Editing an antibody against RsfS

The target is ribosomal silencing factor RsfS from a Clostridiales bacterium: MTTKQIAKTALNAVLDRKAADIALLRVTKLTTLADYYIICTGSSNTQLRAISDAVDEALSKKYGLEPKSVEGYRSASWILQDYGSVIVHIFKDDARQFYDLERLWADAQKLDVEAFLASTDAEEEDADA

The starting binder is an antibody Fv with heavy (HC) and light (LC) chains: VH: QVQLVQSGAEVKKPGASVKVSCKASGYTFTGYLINWVRQATGQGLEWMGGMNPSNGKTGYAQKFQGRVTMTTNTAISTAYMELSSLRSEDTAVYYCVRQRIPLYSSDGGGYLDPWGQGTLVTVSS VL: QSVLTQPPSASGTPGQRVTISCSGSSSNIGYTDVSWYQQLPGTAPKLLIYSDNKRASGVPDRFSGSKSGTSASLAIGGLQSEDEADYYCAAGDSSSFLLKVFGGGTRLTVL

A model of the two together, with the target as the first chain:
Amino acid sequence: MTTKQIAKTALNAVLDRKAADIALLRVTKLTTLADYYIICTGSSNTQLRAISDAVDEALSKKYGLEPKSVEGYRSASWILQDYGSVIVHIFKDDARQFYDLERLWADAQKLDVEAFLASTDAEEEDADA
Amino acid sequence: QVQLVQSGAEVKKPGASVKVSCKASGYTFTGYLINWVRQATGQGLEWMGGMNPSNGKTGYAQKFQGRVTMTTNTAISTAYMELSSLRSEDTAVYYCVRQRIPLYSSDGGGYLDPWGQGTLVTVSS
Amino acid sequence: QSVLTQPPSASGTPGQRVTISCSGSSSNIGYTDVSWYQQLPGTAPKLLIYSDNKRASGVPDRFSGSKSGTSASLAIGGLQSEDEADYYCAAGDSSSFLLKVFGGGTRLTVL
Repeated sequence: MTTKQIAKTALNAVLDRKAADIALLRVTKLTTLADYYIICTGSSNTQLRAISDAVDEALSKKYGLEPKSVEGYRSASWILQDYGSVIVHIFKDDARQFYDLERLWADAQKLDVEAFLASTDAEEEDADA
Repeated sequence: QVQLVQSGAEVKKPGASVKVSCKASGYTFTGYLINWVRQATGQGLEWMGGMNPSNGKTGYAQKFQGRVTMTTNTAISTAYMELSSLRSEDTAVYYCVRQRIPLYSSDGGGYLDPWGQGTLVTVSS
Repeated sequence: QSVLTQPPSASGTPGQRVTISCSGSSSNIGYTDVSWYQQLPGTAPKLLIYSDNKRASGVPDRFSGSKSGTSASLAIGGLQSEDEADYYCAAGDSSSFLLKVFGGGTRLTVL
């Protein structure tokens, strides 16, 4: 599977669980740790865990892919779910505004979620690390 | 390398205010959180609050809500903590300390490194 | 007083192994990572252990951390005279994503 396929599957899972304010960032030129950041908001600790579980289930079922780590799952004010090339960030709104991840990567390419999901699964050539 | 250098010791009377500065160097100031922790003489560590220099957002311990204000001047990579309505029990060493944000690493955040050298604030009549 | 409970003192002789306990609850140690700090007399605290059991850069491997349930432990093997210091555990808390809670500190004496 490609990094884009992983990101699409994760995005569909967060959408299915009605996550709010979904942002997709391409960070390839800014860090060697990942290619995509998916940032979204849940309304409660319970919804954050449900979003995390849905991402985990979707990637496990479709690709047999398990996360390298999941951080913050129990307290569920910010869950960081690391798949290597794709990192999923699930926030409560107060934590999202406080940490302001999108401001830290203001130079990242912000992708249109609907266009990304509709695009082909092939990785597009880009200046990468 | 990464350093937090704080302003010098202060002597204050009860009811006054104190403002402690913390100048950061050796890293991107707006990419990390700043926390303030105090330690009364011979006592343990007490978290006062934290702030995000990139947007000015803060969170304070309930004990200090209404008396503490944490601010920054990002142009000079400096954080400030102001404590008002001082009492004798506010006599302590005040530390600024950097906190890593998890998004730079998958090993989690929440630990405090490095610490400033501390600023002794003495409140006496 | 302190949210996390540590013994107020510990002691050992050079070369001995000493452990320092840190007891909390399901809302702090049970939910968040534990970190440990060393404070030498007259100095600021210094990070020793983060993420329950990972050593900070430059920390000798004779320092190790562990966590089980709502309790954490710092072990210092091959005790040396320069290890004489105060040691603090810390964690977050489930009530607030920013809150830090500390142990009361343990004064380690090297005899």

Numbering runs sequentially along each chain. Every structure and outcome here is a model's prediction, not an experimental result.

HC L33, CDR-H2 and CDR-L3 gather around the target's helical F98 and Y99. CDR-H3 covers target W78, L101 and W105, while LC Y31 meets the target's R74–S75 loop. Each mutant is compared with the parent, the best design so far.

Problem: If HC L103Y and G109F were made in CDR-H3, would binding suffer?

Solution: No, predicted binding improves, and this becomes the parent. HC 103 trades target W78 and W105 for L104, keeping L101. Where glycine made no steady contact, HC F109 lies against target E71 and W78. Covering that surface may help, though neither edit is tested alone.

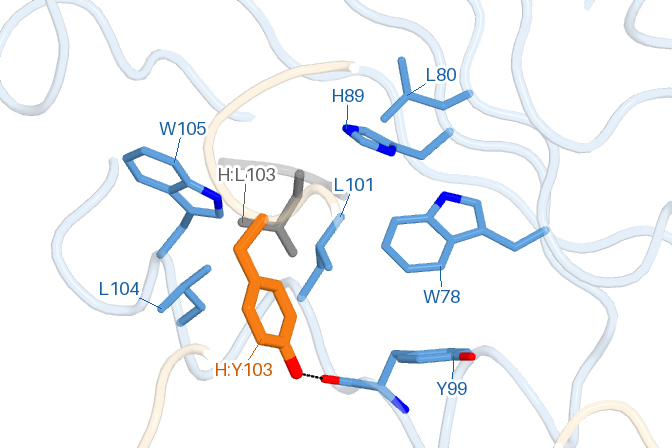
HC L103Y (old side chain gray, new orange) near target W78, L101, L104 and W105 (blue). Only one of the repeated predictions is pictured each time, with dashes for its possible hydrogen bonds; the description keeps to bonds found in a majority of the models.

Problem: Might the mutant with HC N55E and LC F97K bind more poorly?

Solution: Yes, poorer binding is expected. HC 55 loses its hydrogen bond to the target F98 backbone, LC 97 leaves target D94, A95, F98 and Y99, and the pose changes. Charges probably suit this largely hydrophobic patch badly.

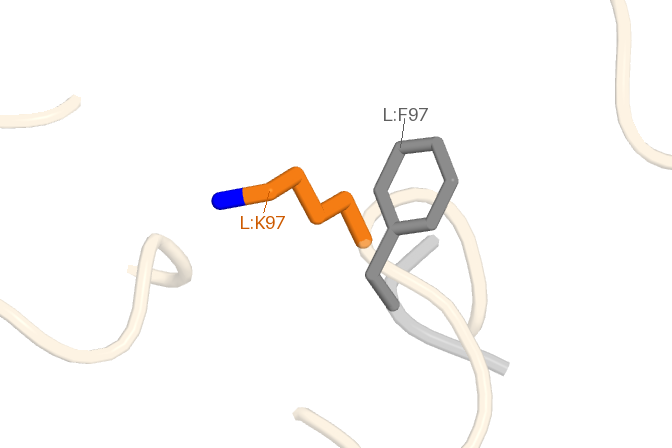
LC F97K, with the parent laid onto the new pose.

Problem: Is the effect of HC L33Y with LC G30I and F97M positive, negative, or null?

Solution: Strongly negative for predicted affinity. In the parent, HC L33 and LC F97 both lean on target F98 and Y99, and LC G30 grazes R74. The mutant has no reliable pose, so contacts cannot explain the loss.

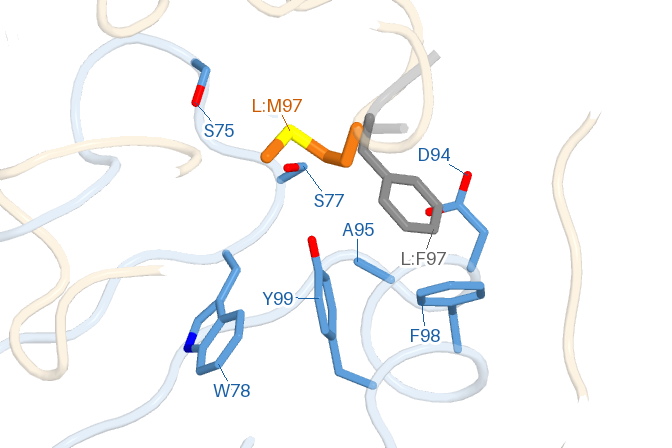
LC F97M laid onto the parent's pose, near target F98 and Y99.

Problem: Could HC G31N and Y104S with LC Y31D cost the binder some grip?

Solution: No, the modelled grip tightens, and all three edits carry forward. LC 31 exchanges hydrogen bonds to target N45 and S75 for a salt bridge with R74, a natural partner for aspartate. HC N31 and S104 touch the target only lightly, but nearby, the backbones of HC Y103 and S105 gain hydrogen bonds to target H89 and D82. Perhaps the smaller serine lets CDR-H3 settle.

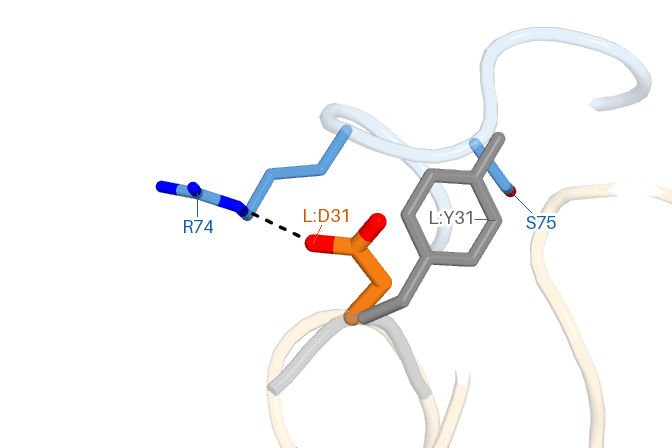
LC Y31D beside target R74 and S75, with the parent laid onto the new pose.

Problem: Would binding suffer with HC D107T and LC S94A?

Solution: No, predicted binding holds steady, and the parent stays. HC 107 still only brushes target L33, and LC 94 still rests on S75. Neither the charge nor the serine hydroxyl seems essential.

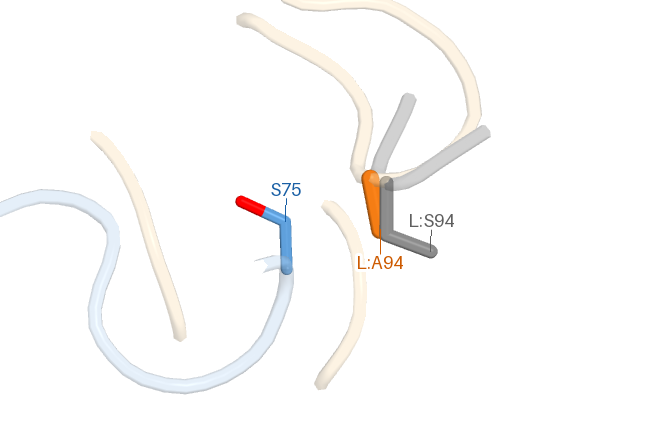
LC S94A beside target S75.

Problem: Might the LC D31W mutant bind more poorly?

Solution: Yes, it is expected to. Tryptophan sits against target S75 and bonds backbone to backbone, but gives up the R74 salt bridge, and LC F97 loses a hydrogen bond to Y99. Charge appears more useful than bulk here.

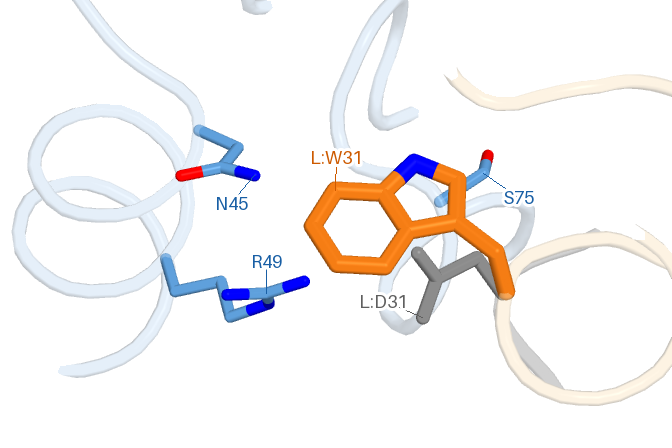
LC D31W near target N45, R49 and S75, with the parent laid onto the new pose.

Problem: Is the effect of LC F97D on affinity positive, negative, or null?

Solution: Negative, in the prediction. Aspartate hydrogen-bonds to target S77 and still touches A95 and Y99, but loses D94 and F98. A small charged group probably cannot replace a ring lying along this helix.

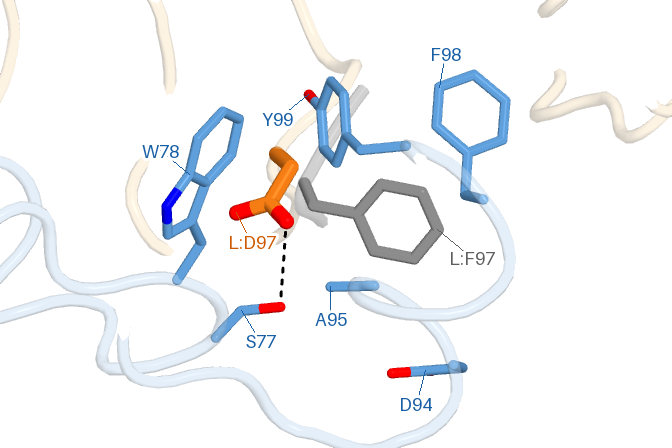
LC F97D among target S77, A95, F98 and Y99.

Problem: Could HC N31R loosen the grip?

Solution: No, the computed grip is similar, so the parent stays. This CDR-H1 asparagine skims target R103 and L104, and arginine skims only L104. Such a peripheral position seems tolerant.

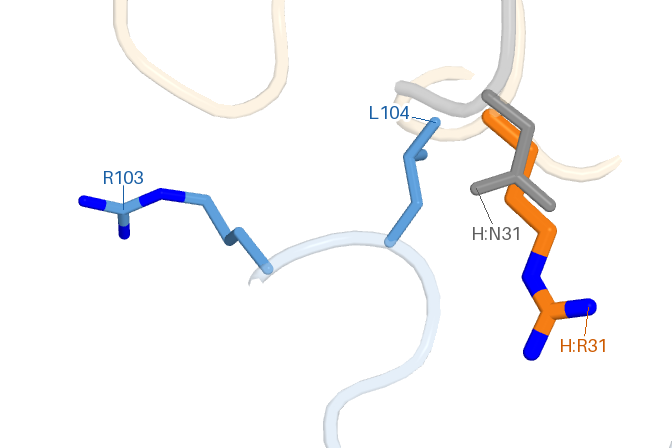
HC N31R near target R103 and L104.

Problem: If HC K57R, Y103T and S105R were made, would binding suffer?

Solution: No, it should hold steady, and the parent is kept. HC R57 adds a hydrogen bond to target Q97, and HC T103 adds one to Y37 while leaving L104. HC 105 loses its side-chain hydrogen bonds to target S69 and D82 but keeps its backbone bond. Gains and losses may cancel.

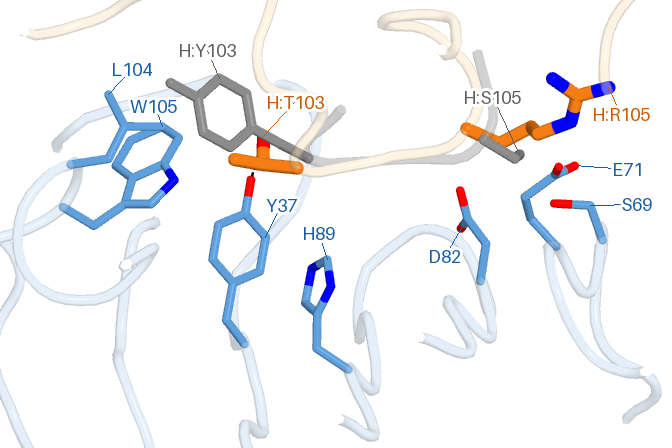
HC Y103T and S105R near target Y37, S69, D82 and W105.

Problem: Might the HC Y103L mutant be expected to bind more poorly?

Solution: No, it should bind better, making it the parent. The restored leucine keeps target Y37 and W105, drops L104, and switches its backbone hydrogen bond from H89 to Y37. It may fit between those rings more comfortably. This hints that HC G109F drove the earlier gain, although the surroundings have since changed.

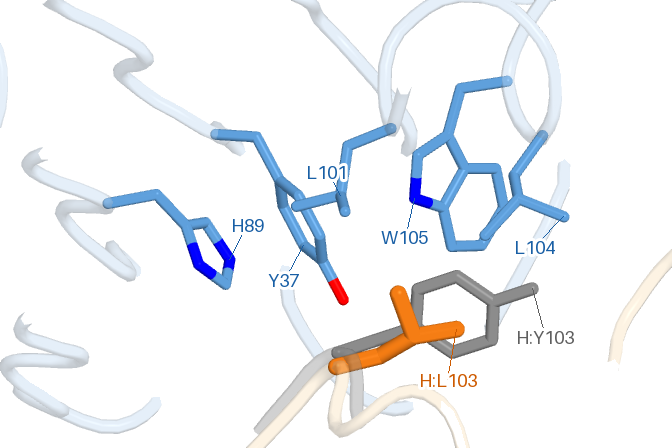
HC Y103L near target Y37, H89, L104 and W105.

Problem: Is the effect of LC G30N positive, negative, or null?

Solution: Positive for predicted affinity, and the edit is kept. In CDR-L1, glycine hydrogen-bonded to target R74 through its backbone. Asparagine uses its side chain, which may reach the arginine more easily.

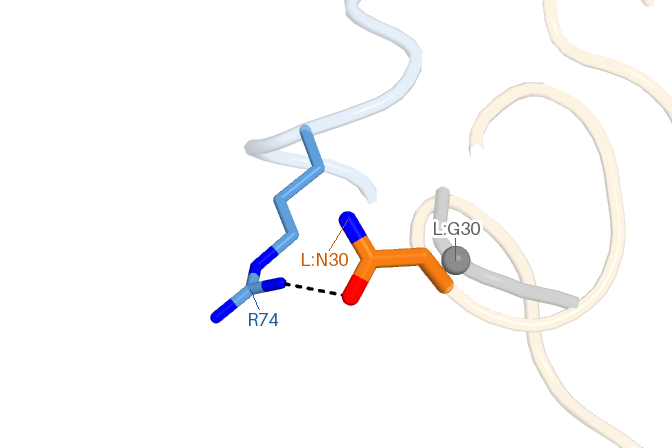
LC G30N beside target R74.

Problem: Could HC S54D, S105E and F109A cost the binder some grip?

Solution: Yes, the modelled grip loosens sharply. HC 54 loses its backbone hydrogen bond to target R103, HC 105 leaves S69 and D82, and HC 109 leaves E71, W78 and L80. Repulsion from target D82 and the missing ring are both plausible causes.

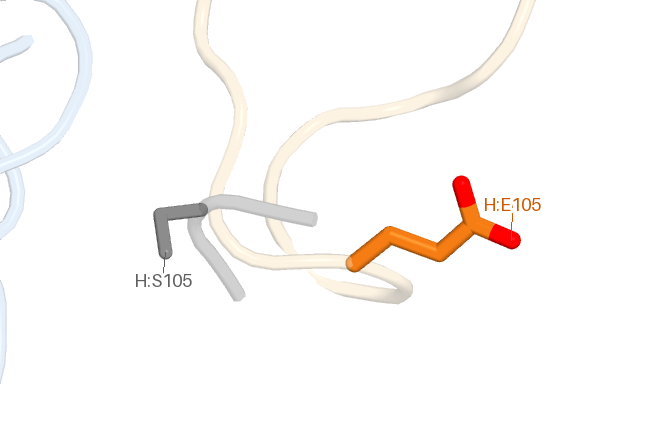
HC S105E, with the parent laid onto the new pose.

Problem: Would binding suffer with HC S104T?

Solution: No, predicted binding barely moves, and the parent stays. Threonine's extra methyl firms up glancing contacts with target L33 and I87, but HC S54 loses its hydrogen bond to R103, perhaps offsetting that.

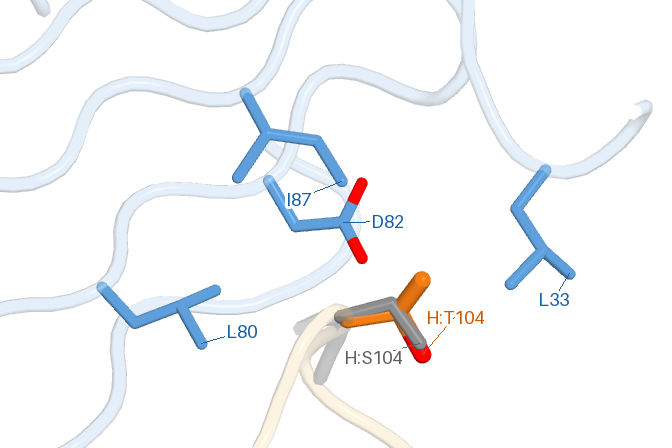
HC S104T among target L33, L80, D82 and I87.

Problem: Might the HC Q99L mutant bind more poorly?

Solution: Yes, much poorer binding is expected. Glutamine only grazes target Y99, leucine makes no steady contact, and HC I101 comes off target W78. Direct contacts explain little; this glutamine may support CDR-H3 from its base.

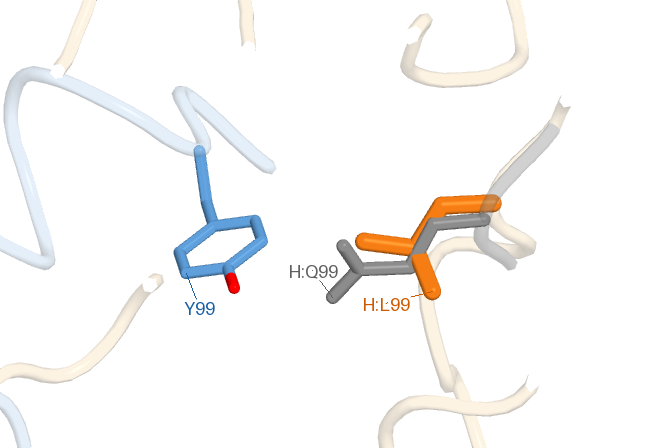
HC Q99L near target Y99.

Problem: Is the effect of HC L33D, S54R and S105R positive, negative, or null?

Solution: Strongly negative in the prediction, with no dependable pose to inspect. HC S105R was tolerated in an earlier combination, so suspicion falls on putting a charge against target F98 and Y99 at HC 33, or arginine beside target R103 at HC 54.

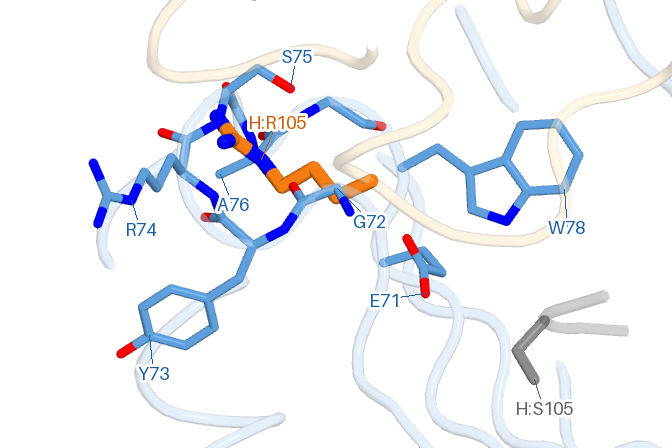
HC S105R laid onto the parent's pose, near target residues E71 through W78.

The best design overall carries HC G31N, Y104S and G109F with LC G30N and Y31D, and is predicted to bind far better than the start: VH: QVQLVQSGAEVKKPGASVKVSCKASGYTFTNYLINWVRQATGQGLEWMGGMNPSNGKTGYAQKFQGRVTMTTNTAISTAYMELSSLRSEDTAVYYCVRQRIPLSSSDGFGYLDPWGQGTLVTVSS VL: QSVLTQPPSASGTPGQRVTISCSGSSSNINDTDVSWYQQLPGTAPKLLIYSDNKRASGVPDRFSGSKSGTSASLAIGGLQSEDEADYYCAAGDSSSFLLKVFGGGTRLTVL

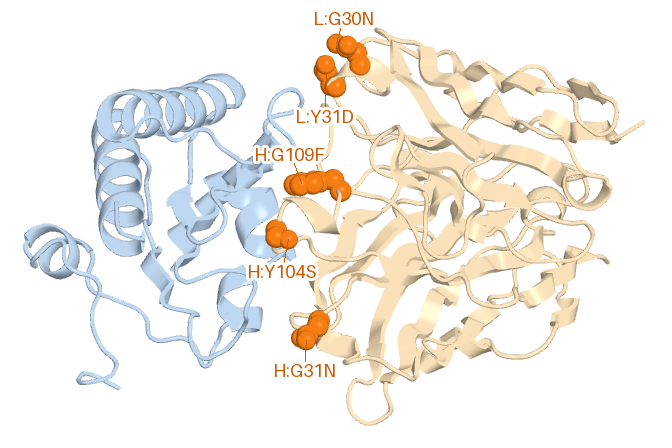
The final complex, with the target pale blue, the binder pale orange and changed side chains as orange spheres.

The predictions favor hydrophobic cover for target F98 and Y99, from LC F97 and HC L33, bordered by hydrogen bonds from HC N52 and N55. In CDR-H3, they favor HC I101, P102 and F109 around target W78, leucine at HC 103 against Y37 and W105, a small residue at HC 104, and HC S105 bonding to S69 and D82. Target R74 suits polar or acidic partners, here LC N30 and D31, although the final model shows the aspartate resting against it without the salt bridge.

They argue against replacing LC F97 or HC Q99, or putting tryptophan at LC 31. Less certainly, since these edits came in groups, avoid changing HC L33 or S54, shrinking HC F109, or placing an acid beside target D82.